Changing a minibinder against a LuxR family transcriptional regulator

The target is a LuxR family transcriptional regulator: MYRLLVADDHPLFRDALAGVVESTLPGSTLNEADCFSNLLLLLEQCDDVDLVLLDLNLPDTTGLDGLSRLRQHFPEVPVAVISAQSDRRTVLDTLDLGAVGYVPKSTPRPALMSALRQILDGQVYLPAELLRRPPIPSTPPPPSVAETSDRQHQRLEQLTDKQLEVLMLLIRGGSNKGIARQLDIAETTVKTHVSAILRKLEVNSRVQAIVAVEEALLADTLARRRNR

The starting binder is: HVEDVRLTERSSERIARILKRNGYKKEALLLQILFYIVRRHFPGARLRIEFRGRRLEIRLFVVHNGEDYEDRFRFRLPFLPQ

The predicted pose of the binder on its target:
């Protein structure tokens, strides 16, 4: 059972989303807001929000300001963006702000159902055309990139054993609830570990942590070409 | 004693168990993370696992864009594997 909020000013999309929630997540609730101000009121009234679905084109927001404000004031609440836009820059900017997903409004119903399941299982959801592997260096990286990857590898080694266990589950797409269940610890304890991991890796979000770790470890793997 | 196997969840877990039993818990966790990432990006990756006396050497082989890559991890084992 999940508590979901949606902020979108298009009634037909909200109706479609409500139908998807009913069929995909039986017993869950979807509370609706038609503007950002009403979304904030709902967030102040609800303690156990599992996901916010945020439209970028609300009448009272500009660009990514709504997402930025949610991440600042409600950092514990996962936010996925819904948008009619799908340009690569906007998607990457939402991930940099810590969104857990980006769902185009053109997403067909079966894919939208799958996206909600993935996000609530703790996976990051992106448009299919952007689900590319991180760049894998085929030549020695520039010195600044190599230094960044080496520094991230060193930061990984500074994590505690428990932090590495949590990091592994994050990389496999675990939600805080899922990680807590698997490690048999409180969800608040998981949040503390995640915050410490982000600090030690010097990143601002769990998505950034995943990307940084993958880039560092893949760069190490590909640094040692076999000679013939 | 030498084993040449595909990198899978099973082979990754076996290596992790050996390392944890021998006091290398952090290294086992780091290798599990690495092996998970490598499996996702290179499904054909292979491991060569070699025991020489009380030493373990793990070689990770990856093929990418027609080129061969290799990484090595070495450990001393106070407790011999079976």
């Amino acid at each position: 059972m999940y508590r979901l909020l949606v902020a979108d000013d298009h009634p037909l999309f909200r109706d479609a989303l409500a139908g998807v929630v009913e069929s995909t997540l039986p017993g869950s609730t979807l509370n609706e807001a038609d503007c950002f101000s009403n979304l904030l009121l709902l967030l102040e009234q609800c303690d156990d929000v599992d996901l916010v679905l945020l439209d970028l084109n609300l009448p009272d927001t500009t660009g990514l300001d709504g997402l930025s404000r949610l991440r600042q004031h409600f950092p514990e609440v996962p936010v996925a963006v819904i948008s009619a836009q799908s340009d690569r820059r906007t998607v990457l900017d939402t991930l940099d702000l810590g969104a857990v997903g980006y769902v185009p409004k053109s997403t067909p119903r079966p894919a939208l159902m799958s996206a909600l399941r993935q996000i609530l299982d703790g996976q990051v959801y992106l448009p299919a055309e952007l689900l590319r592997r991180p760049p894998i260096p085929s030549t020695p990286p520039p010195p600044s990139v190599a230094e960044t990857s080496d520094r991230q590898h060193q930061r990984l080694e500074q994590l505690t054993d428990k932090q590495l266990e949590v990091l592994m589950l994050l990389i496999r797409g675990g939600s805080n609830k899922g990680i807590a269940r698997q490690l048999d610890i409180a969800e608040t304890t998981v949040k503390t570990h995640v915050s410490a991991i982000l600090r030690k890796l010097e990143v601002n979000s769990r998505v950034q942590a995943i990307v940084a770790v993958e880039e560092a470890l893949l760069a190490d793997t590909l640094a040692r070409r076999r000679n013939r | 004693h030498v084993e040449d196997v595909r990198l899978t969840e099973r082979s990754s877990e076996r290596i992790a168990r050996i390392l944890k039993r021998n006091g290398y818990k952090k290294e086992a966790l780091l290798l599990q993370i690495l092996f998970y990432i490598v499996r996702r990006h290179f499904p054909g990756a292979r491991l060569r696992i070699e025991f020489r006396g009380r030493r373990l050497e793990i070689r990770l082989f990856v093929v990418h864009n027609g080129e061969d890559y290799e990484d090595r991890f070495r450990f001393r084992l106070p407790f011999l594997p079976q």

Every structure and outcome here is a computed prediction, and none has been measured in an experiment.

What does Leu60Tyr do in the binder's third strand, where leucine only grazes the target's Thr221? The mutant comes out far behind its parent in the prediction. The parent, meaning the best design so far, stays in place until a mutant beats it. Tyr60 rests against Thr221 and hydrogen-bonds to it, and binder Ile37 reaches target Leu217. These gains do not explain the setback.

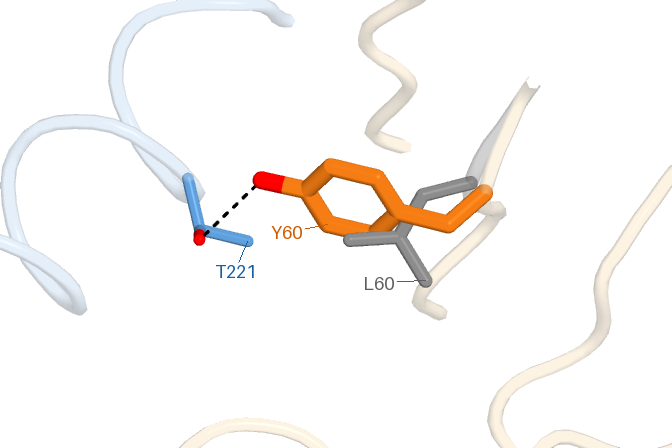
Leu60Tyr beside target Thr221, with the old side chain gray, the new one orange and the target blue. These views use one predicted model apiece and draw its polar contacts as dashes; some don't hold up in repeat predictions, and the text doesn't count them.

How does Lys25Arg fare in the binder's second helix, where lysine lies against target Asp161 and forms a salt bridge with Glu165? The prediction is about level. Arg25 bridges to both acidic residues, but lysine may already supply the charge this patch needs.

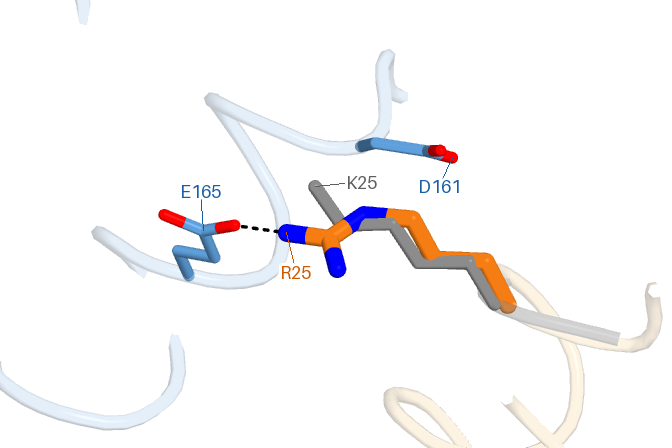
Lys25Arg with target Asp161 and Glu165.

Next door, Lys26 hydrogen-bonds to the target backbone at Glu157 and Leu159 and leans on Leu164, so what follows from Lys26Tyr? The modelled interface deteriorates sharply. Tyr26 bonds instead to the backbone of target Leu156 and touches Glu157, Asp161 and Leu164. A hydroxyl probably cannot replace a charged amino group among backbone carbonyls.

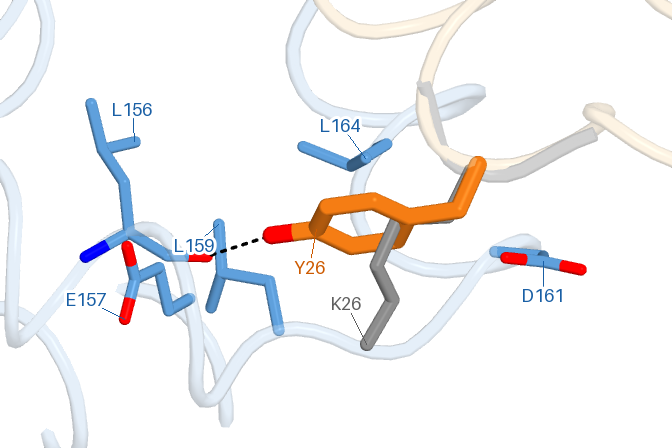
Lys26Tyr with target Leu156, Glu157, Leu159, Asp161 and Leu164.

What if Lys26Leu replaces that same backbone-binding lysine? This change is expected to hurt greatly. The binder can no longer be placed reliably on the target. Leucine's side chain cannot hydrogen-bond, which again suggests that the lysine tip is an anchor.

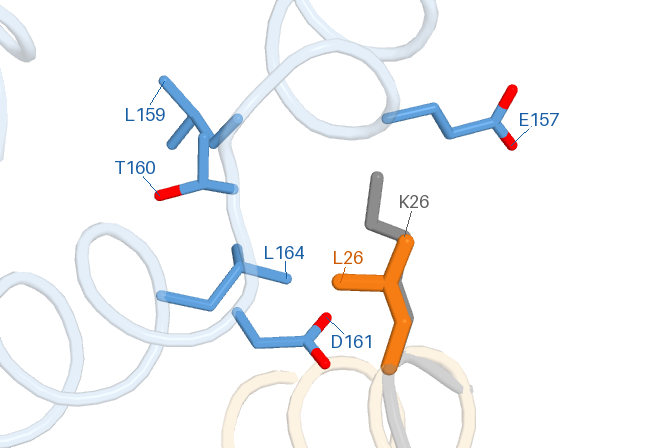
Lys26Leu laid onto the parent's pose, with target Glu157, Leu159, Thr160, Asp161 and Leu164.

What does Val62Ile do in the third strand, where valine sits against target Thr221? It comes out behind in the prediction. Ile62 only brushes Thr221, and binder Ile37 loses target Ile171. The extra carbon may disturb a close fit.

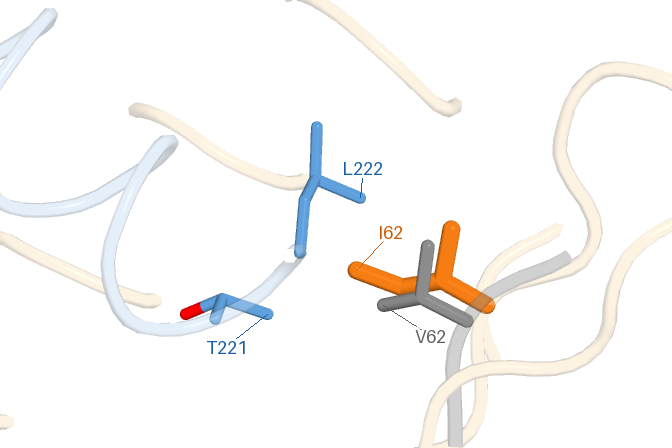
Val62Ile with target Thr221 and Leu222.

How does Lys25Leu affect the site where lysine meets target Asp161 and Glu165? The modelled interface deteriorates. Leu25 still touches Asp161 but forms no salt bridge. Binder Val62 also loses target Thr221, and binder Asp71 comes near the like-charged target Asp220. Since arginine is tolerated at position 25, positive charge seems to matter there.

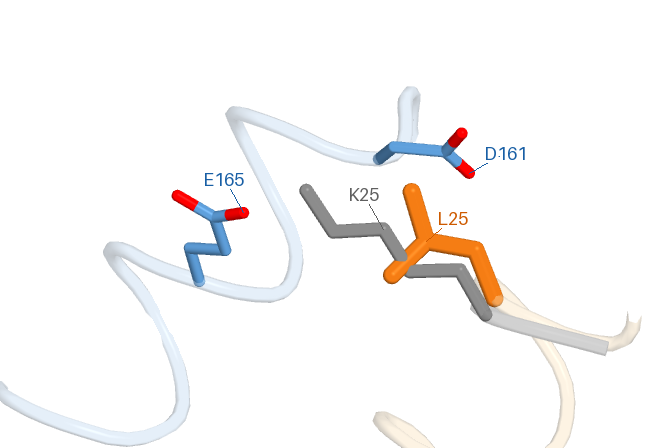
Lys25Leu with target Asp161 and Glu165.

What comes of His64Phe, at a third-strand histidine resting on target Leu222? The modelled interface holds about steady. Phe64 keeps that contact, suggesting that either flat ring can cover the leucine.

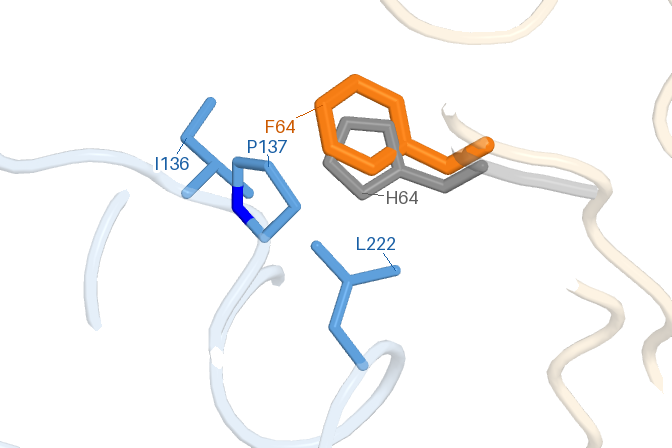
His64Phe with target Ile136, Pro137 and Leu222.

Val38, in the binder's second helix, scarcely reaches target Thr221, so what does Val38Lys do? It is expected to hurt. Lys38 hydrogen-bonds to Thr221, but binder Asp68 and Glu70 stop packing against target Arg226, and Glu70 loses its salt bridge there. Making room for lysine may unsettle the fourth strand.

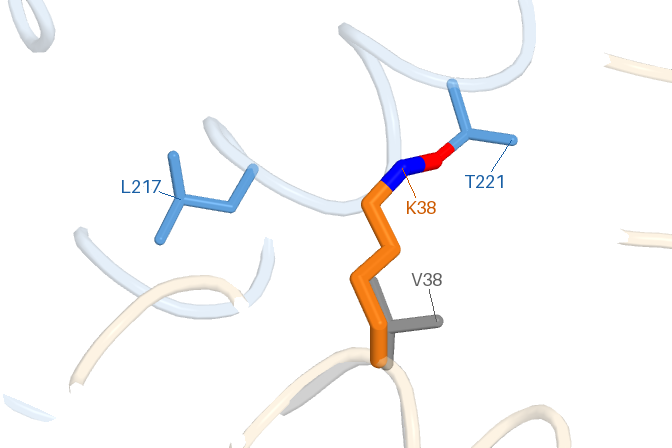
Val38Lys with target Leu217 and Thr221.

What happens with Arg40Met, at a second-helix arginine paired with target Glu214? The mutant runs about even with the parent in the prediction. Met40 finds no lasting contact with the target, so the salt bridge appears dispensable.

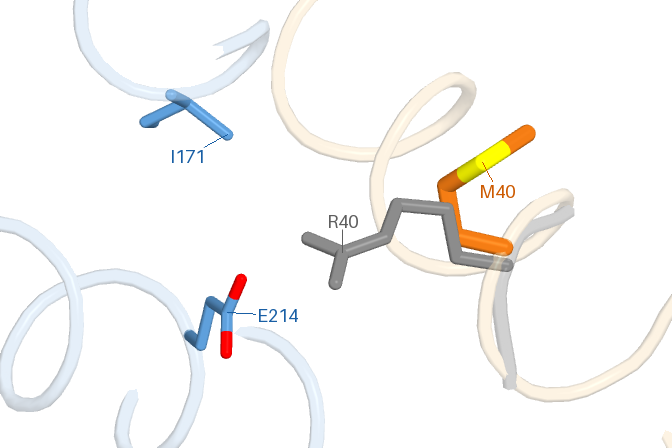
Arg40Met with target Ile171 and Glu214.

Back at the leucine that grazes target Thr221, how does Leu60Lys fare? It comes out far behind in the prediction. Lys60 still hardly meets Thr221, and the binder shifts. Its Ile33 gains target Leu217, while its Ile37, Phe42 and Phe61 lose target Ile171, Leu222 and Arg226, respectively. With tyrosine also costly, Leu60 may be supporting the binder's own fold.

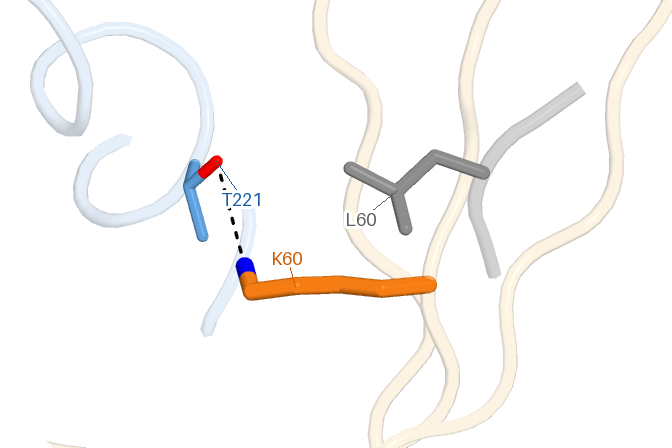
Leu60Lys with target Thr221.

What does Leu30Phe do in the second helix, where leucine nestles against target Leu164? The modelled interface deteriorates. Phe30 trades that partner for target His153 and Leu217, perhaps because the ring is too bulky for the original spot.

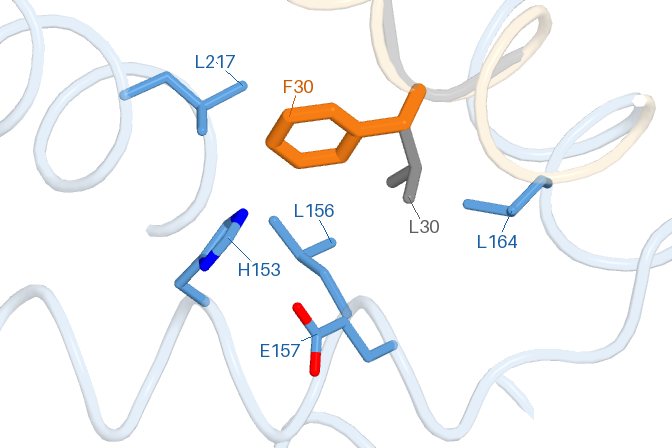
Leu30Phe with target His153, Leu156, Glu157, Leu164 and Leu217.

What about Val62Gln, at the valine that sits against target Thr221? It is expected to hurt badly. No dependable bound arrangement emerges. Together with the isoleucine result, this suggests a need for a small nonpolar side chain.

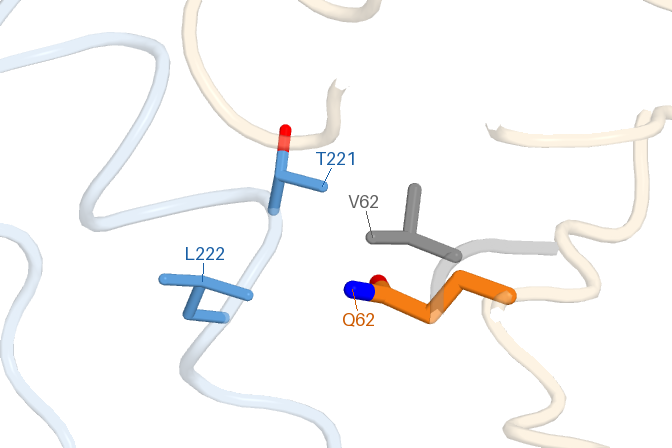
Val62Gln laid onto the parent's pose, with target Thr221 and Leu222.

How does Asp71Asn fare in the fourth strand, where aspartate lies against target Arg224 in a salt bridge? It comes out ahead in the prediction and becomes the parent. Asn71 gives up Arg224, settles against target Thr221 and hydrogen-bonds to its backbone. An amide can donate a hydrogen bond where a carboxylate cannot, and removing the charge may also ease repulsion from target Asp220.

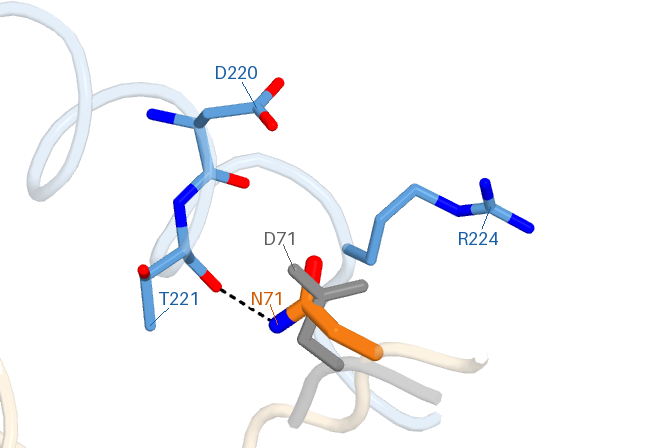
Asp71Asn with target Asp220, Thr221 and Arg224.

With Asn71 in the binder, what does Lys25Arg do at the lysine facing target Asp161 and Glu165? The prediction is again about level, so lysine stays. Arg25 bridges to both acids, while binder Glu67 stops packing against target Arg225. Either positive side chain seems to serve.

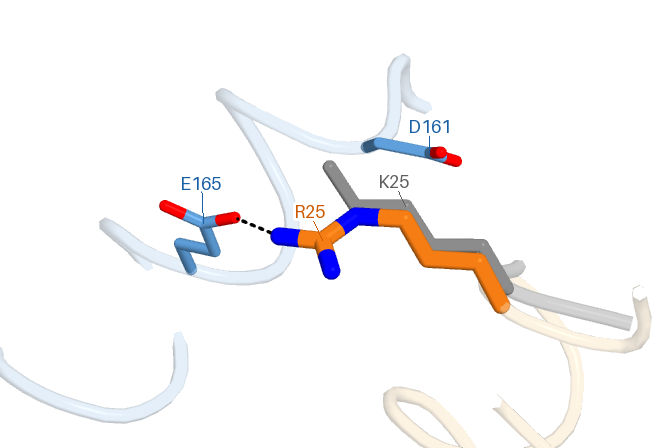
Lys25Arg beside target Asp161 and Glu165.

What follows from Gln32Ser, at a second-helix glutamine that just skims target Met168? The modelled interface is about as good as the parent's. Ser32 is similarly peripheral, and binder Ile37 loses a contact with target Val213 at no evident cost. Glutamine's length seems unnecessary.

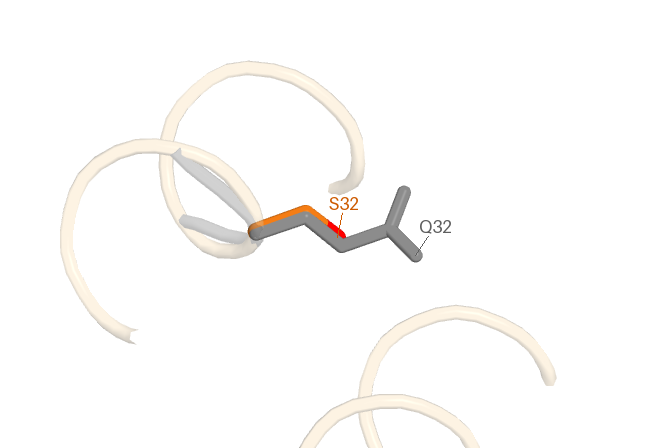
Gln32Ser with the parent laid onto the new pose and no target residue near enough to draw.

And what if Gln32Glu replaces that glutamine at the edge of target Met168? It is expected to make little difference. Glu32 also only skims the methionine, so this position probably contributes little to the interface.

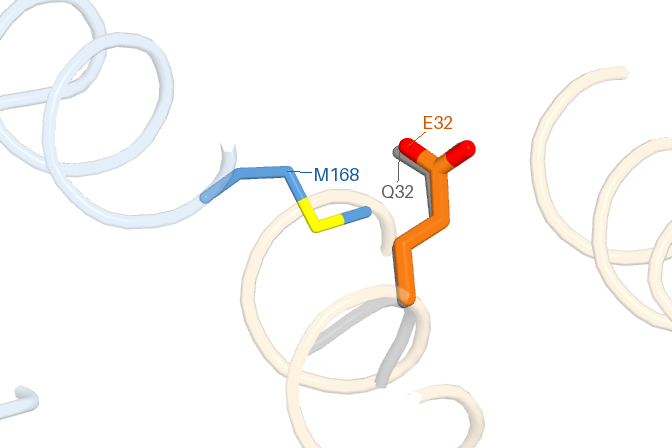
Gln32Glu with target Met168.

What does Leu34Arg do in the second helix, where leucine rests on target Leu217? The modelled interface improves, and the change joins Asp71Asn in the parent. Arg34 keeps Leu217, forms a salt bridge with target Asp220 and hydrogen-bonds to target Thr221. Binder Ile37 and Val38 gain packing against target Leu217 and Thr221, respectively, while binder Phe42 loses target Leu218 and binder Val62 loses Thr221. Arginine's stem probably stands in for leucine while its tip reaches polar partners.

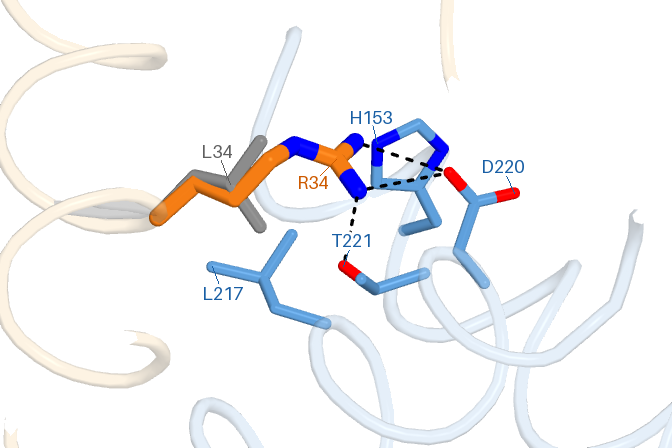
Leu34Arg with the parent laid onto the new pose, showing target His153, Leu217, Asp220 and Thr221.

How does Leu29His fare in the same helix, where leucine lies across target Asp161, Leu164 and Glu165? It comes out about even in the prediction and is not kept. His29 touches the same residues, though binder Lys25 loses its salt bridge with Glu165. This partly polar patch seems to accept either side chain.

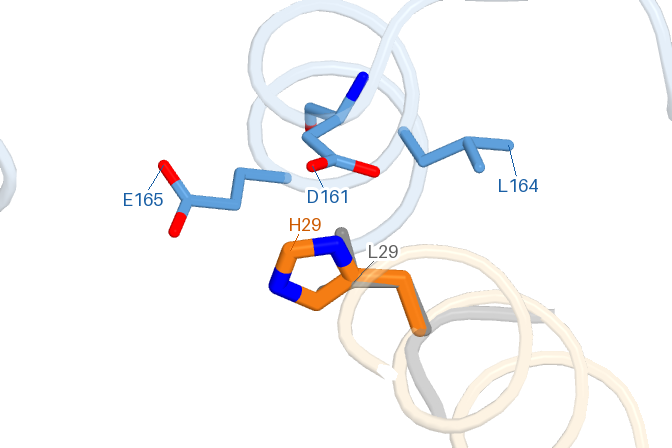
Leu29His with target Asp161, Leu164 and Glu165.

The best design overall carries Leu34Arg/Asp71Asn, has a confidently modelled interface and comes out far ahead of the start in the prediction: HVEDVRLTERSSERIARILKRNGYKKEALLLQIRFYIVRRHFPGARLRIEFRGRRLEIRLFVVHNGEDYENRFRFRLPFLPQ

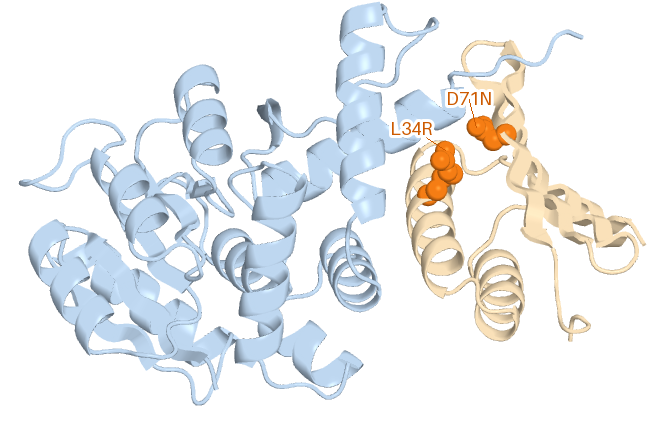
The final complex, with the target pale blue, the binder pale orange and the Leu34Arg/Asp71Asn side chains as orange spheres.

The predictions favor a binder that meets this target with both a helix and a strand. On the helix, Leu30, Ile33, Tyr36 and Ile37 cover a nonpolar surface that includes target Leu164, Met168, Ile171 and Leu217. On the strand, Asp68 and Glu70 pair backbone to backbone with target Arg226 and Arg224. Of these binder positions, only 30 is varied, and it prefers leucine to phenylalanine.

Around that framework, the favored binder has lysine at 26 to reach the target backbone, a positive charge at 25 for the acidic patch, arginine at 34 to combine packing with polar bonds, and a neutral amide at 71. Positions 29, 32, 40 and 64 tolerate the replacements tried. The predictions argue against lysine at 38 and against larger or more polar side chains in place of the binder's Leu60 and Val62. They also show that a new hydrogen bond can come with a poorer modelled interface, so each gained contact has to be weighed against the fit of the whole binder.